# Nanobody design against a Flavobacteriaceae DUF1801 domain-containing protein

Target, the DUF1801 domain-containing protein: MKTIDGYIDEASEVTIPIISHLRVLIHKASPEITENIKWNSPSFELDGKIICSIMAFKKHVNFMFSHGKQFRDNPNLLVNIGEKFNMKGIKQITKISDLPDDKILIKYIQEAVRFSKGY

Starting nanobody, numbered sequentially along the chain: QVQLQESGGGVVGPGGSLRLACAFSGRTDSIDQIAWFRQTPGEERDFVAAINLDFDFTSYGDFVEGRFTITRDNAKNTVNLQMNFLKPEDTADYYCAALRLSRSARFKFYWGQGTQVTVSS

Folding the sequences together gives this model.
């Protein structure tokens, strides 16, 4: 399946609410964001460039930003996803309350949008 | 349903300024964002700017290049687009849109009638 709807259909009961919540917040950050599937994971793009991604496992979700190294407001909430890739994200999300408040999370997504545009 | 009325369009010389307004009314409780788009004949609508009504975050299309500012006036239920340093290529019909984001992450657009902006060359 090559859509985020299809990805959600195959996701676990634990992760579906998390994926769905993140998907909504991402689109709230910018109406220009489009959806794709890359490497079997939801990818959220601006002008064909990935700005963030969701990777769902059986019992948890990781939410990753392509340019997360530029985020300075809450560096302890963002950790490197894989030591070699220099990406930042939120790991081991098992429930909505593991995420920051919606306003904070949208701010991170908007920073990723600005970085993608060269601001 | 939500209803939108644009105003403020007109004719201006290069380097000039215009202020567009989008008055919104009706069923507004599910509207996530108010946005501006523009369209020239024979082309698709281009994103200009948006403001999120819940979080007051803004976003802008690339061609804006810092020249436009979107703001919200809660007392009047309006969203304004201040356009500065206008260029002939900014000539277009400008449309206000209300965007409702469903729980399945799909936008539904509610469009205004448009207001013409002409920047003389």
């Amino acid at each position: 399946m090559k859509t985020i709807d299809g990805y959600i259909d195959e996701a676990s009961e634990v992760t579906i609410p998390i994926i769905s919540h993140l998907r909504v917040l991402i689109h709230k950050a910018s109406p220009e964001i489009t959806e794709n599937i890359k490497w079997n994971s939801p990818s959220f793009e601006l002008d064909g460039k990935i700005i963030c991604s969701i990777m769902a496992f059986k019992k948890h979700v990781n939410f990753m930003f392509s340019h997360g190294k530029q985020f300075r407001d809450n560096p302890n909430l963002l950790v490197n996803i894989g030591e070699k890739f220099n990406m930042k994200g939120i790991k081991q999300i098992t429930k909505i309350s593991d995420l920051p408040d919606d306003k904070i999370l949208i701010k991170y997504i908007q920073e990723a949008v600005r970085f993608s545009k060269g601001y | 349903q939500v209803q939108l009325q644009e105003s403020g369009g007109g004719v201006v010389g290069p380097g000039g300024s215009l202020r567009l307004a989008c008055a919104f009314s009706g069923r507004t409780d599910s509207i996530d964002q108010i946005a501006w788009f523009r369209q020239t004949p024979g082309e698709e609508r281009d994103f200009v700017a948006a403001i999120n009504l819940d979080f007051d975050f803004t976003s802008y299309g690339d061609f804006v290049e810092g020249r436009f500012t979107i703001t919200r006036d809660n007392a009047k239920n309006t969203v304004n687009l201040q356009m500065n340093f206008l260029k002939p290529e900014d000539t277009a019909d400008y449309y206000c849109a209300a965007l409702r984001l469903s729980r399945s992450a799909r936008f539904k657009f509610y469009w205004g009638q448009g207001t013409q902006v002409t920047v003389s060359s």

All structures and effects described here came from computation, and none was measured by experiment.

Mutant 1. Q33L, in the binder's CDR1, was predicted to improve binding. Glutamine had hydrogen-bonded to the backbone of target K28, whereas leucine packed against target P31. A hydrogen bond partly just repays the cost of removing water from a polar group, so nonpolar contact with the proline ring may have been worth more. This mutant became the current lead.

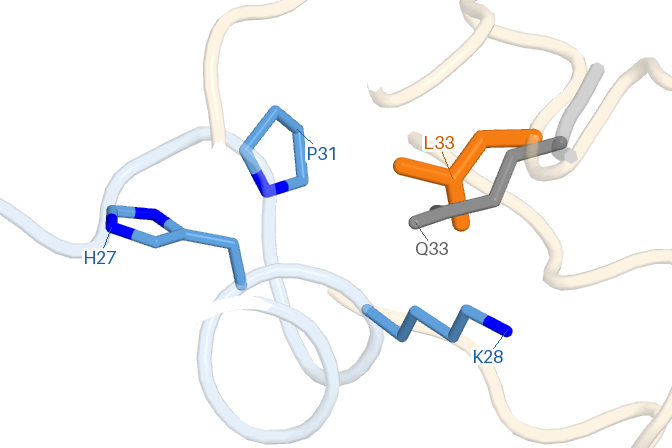
Q33L beside target H27, K28 and P31, with the old side chain gray, the new one orange and target residues blue. Each close-up shows one of several predicted models, with close polar atoms joined by dashes; the text counts only contacts that most of the models share.

Mutant 2. S104W, in CDR3, brought a large predicted loss against the current lead. Serine had formed a hydrogen bond to target R23 through its backbone, and the mutant could not be placed reliably on the target. Tryptophan has the same backbone atoms, so its bulk may have disturbed the loop shape that presented them.

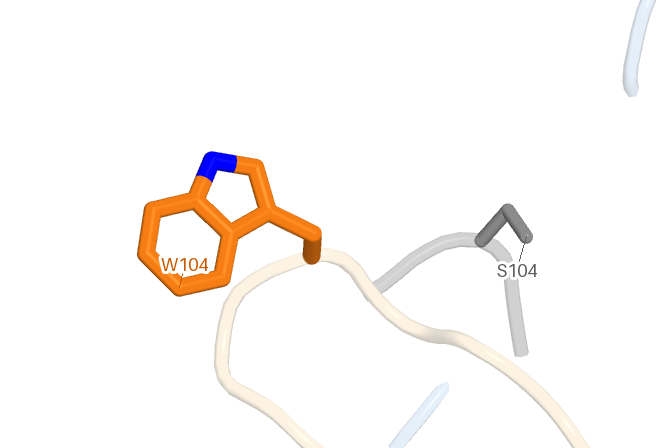
S104W overlaid on the earlier pose, with no target residue near enough to draw.

Mutant 3. With F107H in CDR3, the modelled interface deteriorated sharply. Phenylalanine had rested against target H27 and P31, but the histidine mutant gave no dependable complex. Its smaller, more polar ring was probably a poor substitute against these two cyclic side chains.

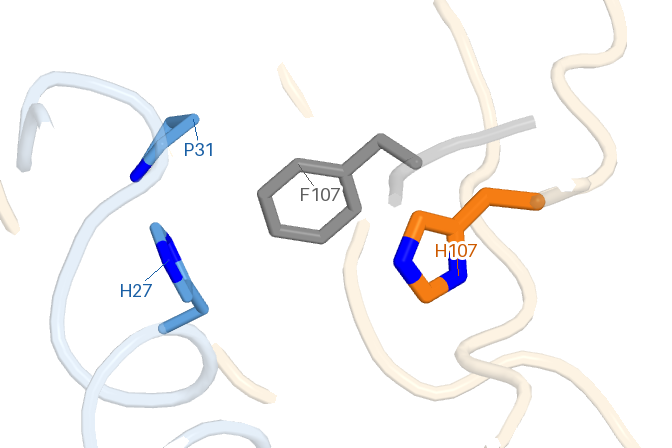
F107H overlaid on the earlier pose, near target H27 and P31.

Mutant 4. F55N, in CDR2, was computed to be highly unfavorable. Phenylalanine had covered K103 and I106 on a target helix, and without it the binding mode was uncertain. Isoleucine and the hydrocarbon stem of lysine offer a greasy surface that a short amide would be expected to cover poorly.

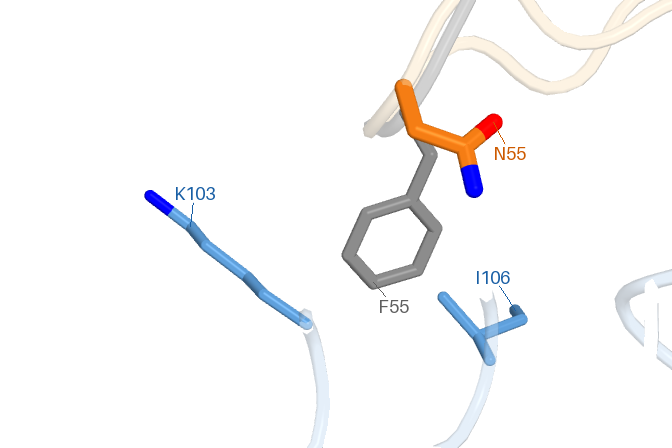
F55N overlaid on the earlier pose, near target K103 and I106.

Mutant 5. F107S was predicted to impair binding severely, and no trustworthy arrangement of the two proteins emerged. Serine removed the ring that had met target H27 and P31. As with histidine, the likely cost was lost nonpolar surface.

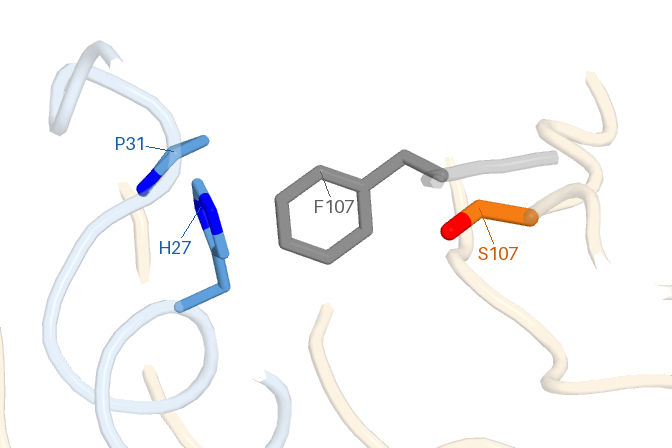
F107S overlaid on the earlier pose, near target H27 and P31.

Mutant 6. A large predicted loss followed L101F in CDR3. Leucine had fitted against V24, H27 and K28 along a target helix, while the mutant's placement was doubtful. Both side chains are hydrophobic, which suggested a problem of shape: a wider, rigid ring may not fit where branched leucine did.

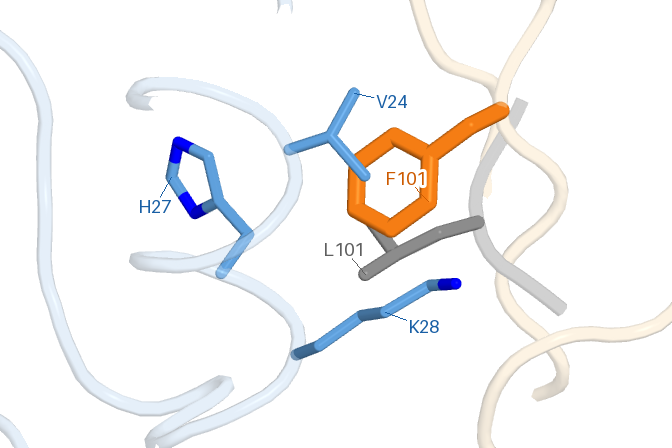
L101F near target V24, H27 and K28.

Mutant 7. F107Y was computed to be unfavorable, though less so than the earlier replacements there. Tyrosine kept the packing on target H27 and P31 and added a hydrogen bond to the H27 backbone, so the contacts alone did not explain the loss. Burying the hydroxyl may have cost more than the bond returned. The current lead kept phenylalanine.

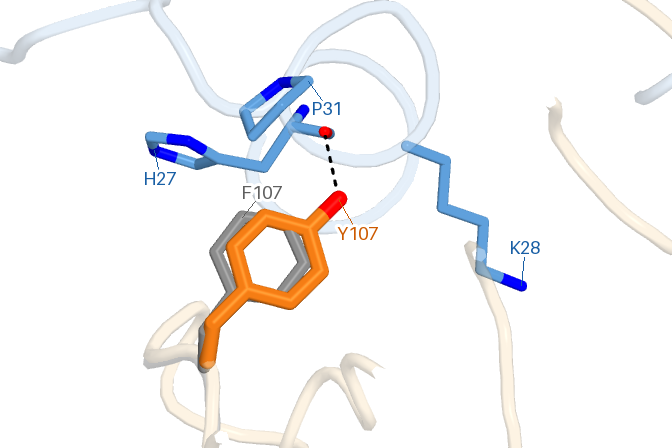
F107Y near target H27, K28 and P31.

Mutant 8. The modelled interface deteriorated greatly with F57D in CDR2. In the current lead, phenylalanine lay against target I106 and Q110, whereas the aspartate mutant had no well-defined position. Setting a short, charged group against isoleucine probably sacrificed hydrophobic contact and deprived the carboxylate of water.

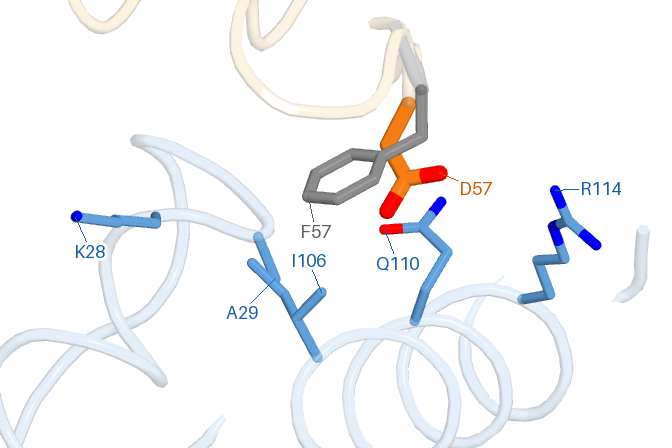
F57D overlaid on the earlier pose, near target K28, I106, Q110 and R114.

Mutant 9. L99F, in CDR3, was predicted to weaken binding greatly. Leucine had only grazed target P31, and enlarging it yielded no reliable complex. So slight a contact did not account for the result, although the ring may have crowded neighboring binder residues.

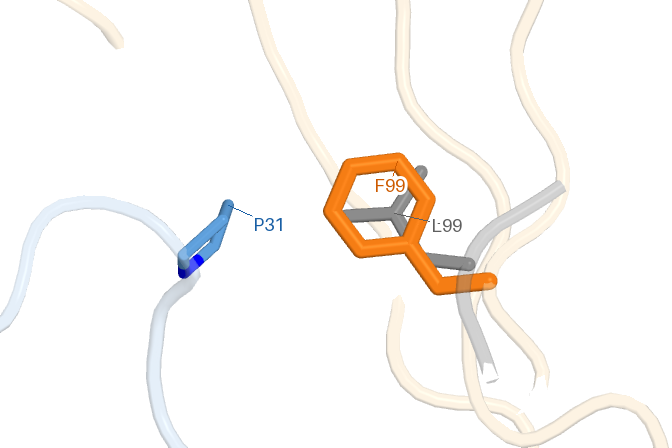
L99F overlaid on the earlier pose, near target P31.

Mutant 10. A105Y, also in CDR3, produced a heavy predicted loss. Alanine's methyl group had sat against target R23 and V24, but with tyrosine the docking became uncertain. There was probably too little room for a ring so close to the target helix.

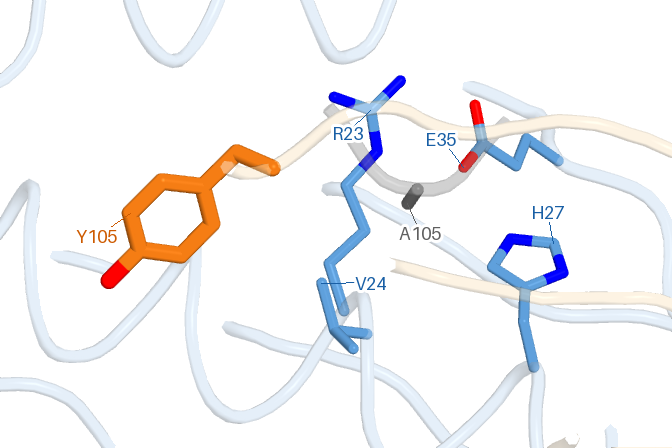
A105Y overlaid on the earlier pose, near target R23, V24, H27 and E35.

Mutant 11. F55H was computed to be strongly unfavorable. No credible binding mode replaced the one in which phenylalanine packed on target K103 and I106. Together with the asparagine result, this suggested that the site needed a sizeable hydrophobic face, which a polar ring did not supply.

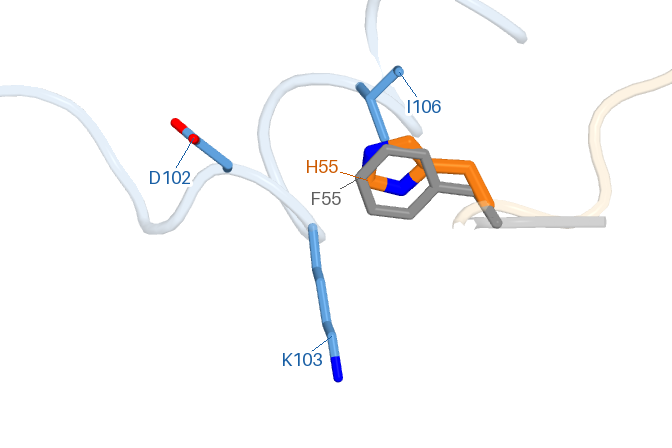
F55H overlaid on the earlier pose, near target D102, K103 and I106.

Mutant 12. With A105Q, the modelled interface again deteriorated badly, leaving the binder's position in doubt. Glutamine is slimmer and more flexible than tyrosine, yet it too could not stand in for alanine against target R23 and V24. Limited space was a plausible common cause.

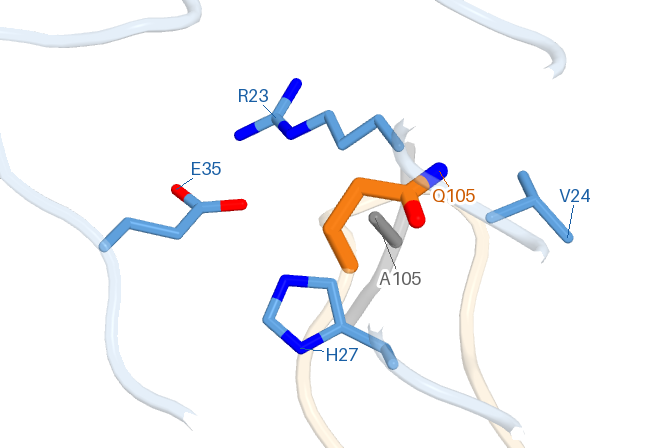
A105Q near target R23, V24, H27 and E35.

Mutant 13. F57E was predicted to impair binding heavily and gave no convincing complex. Glutamate reaches farther than aspartate, but likewise put a charge where phenylalanine had met target I106 and Q110. Despite the nearby target lysines, this spot appeared to prefer a nonpolar partner.

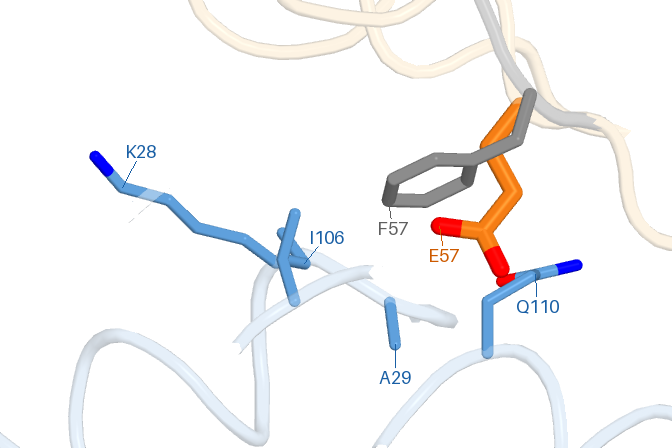
F57E overlaid on the earlier pose, near target K28, A29, I106 and Q110.

Mutant 14. F57L gave a predicted gain. Leucine kept the contact with target I106 and exchanged Q110 for target K103 and K107. Elsewhere, binder F55 gained packing on target D102 and binder D62 on target K117, while binder N52 lost its hydrogen bond to the target K28 backbone. Read alongside the acidic replacements, this suggested that hydrophobicity mattered here and aromaticity did not, with leucine perhaps letting the binder settle more snugly. The current lead now carried Q33L and F57L.

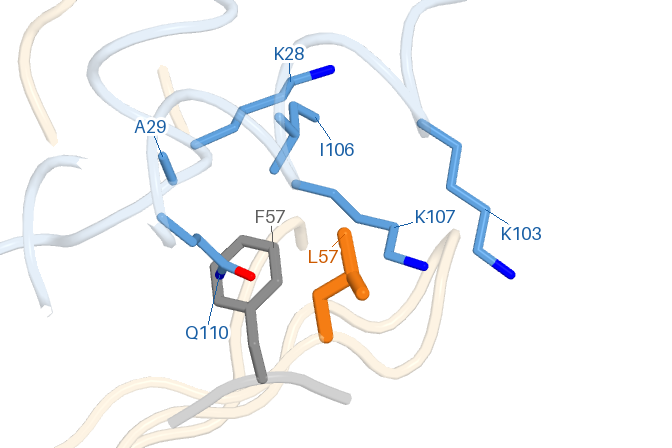
F57L near target K28, K103, I106, K107 and Q110.

Mutant 15. A105K was computed to be very unfavorable, and its complex could not be modelled with confidence. Alanine had packed on target R23 in the current lead. Charge repulsion from that arginine may have contributed, but neutral tyrosine and glutamine had also fared badly, so size was the simpler explanation.

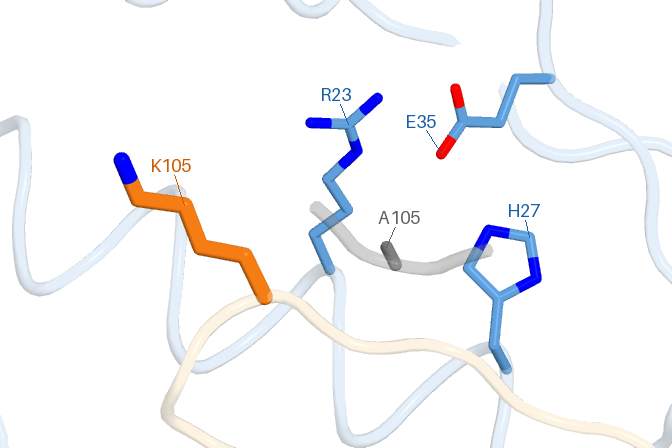
A105K overlaid on the earlier pose, near target R23, H27 and E35.

Mutant 16. The modelled interface improved with N52T in CDR2. Asparagine had been left only brushing target K28 and I106, whereas threonine packed on K28, and binder L33 lost its contact with target P31. Threonine's methyl-bearing side chain probably suited the lysine's stem better than an amide that no longer bonded to the target. This replacement was kept.

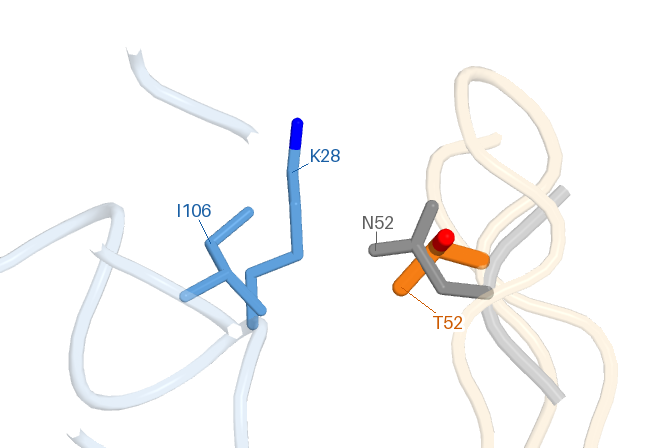
N52T near target K28 and I106.

The best design combined Q33L, N52T and F57L. It had a confidently modelled interface and was predicted to bind far better than the starting nanobody.

Final sequence: QVQLQESGGGVVGPGGSLRLACAFSGRTDSIDLIAWFRQTPGEERDFVAAITLDFDLTSYGDFVEGRFTITRDNAKNTVNLQMNFLKPEDTADYYCAALRLSRSARFKFYWGQGTQVTVSS

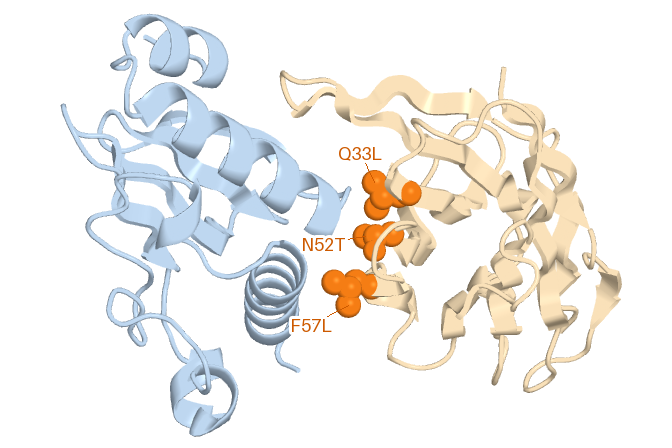
The final complex, with the target pale blue, the binder pale orange and the changed side chains as orange spheres.

The predictions favored close-fitting, largely nonpolar contact with two helical stretches of the target. On the first, target K28 was a hub: binder L33, T52 and L101 packed on it, while binder D32 and D54 formed salt bridges with it. Target H27 and the adjoining loop residue P31 preferred phenylalanine at binder position 107 to every more polar alternative tried. On the second stretch, around target K103, I106 and K107, the models favored hydrophobic side chains, with phenylalanine at binder position 55 and leucine at 57.

Other binder contacts persisted but were never varied, so their individual worth remained unknown. These were the salt bridges from R106 to target D5 and from D62 to target K117, the backbone hydrogen bonds from T58 to target Q110 and from Y60 to target K117, and the packing of F47 and A50 on target P31. Binder D62 also stayed near the like charge of target D47.

The predictions argued against added bulk in CDR3, favoring a small residue at 105 facing target R23 and V24, serine over tryptophan at 104, and leucine over phenylalanine at 99 and 101. They also disfavored polar replacements at binder positions 55 and 107 and acidic ones at 57. Where the modelled interface improved, it did so through modestly sized side chains that packed well, even at the price of a hydrogen bond.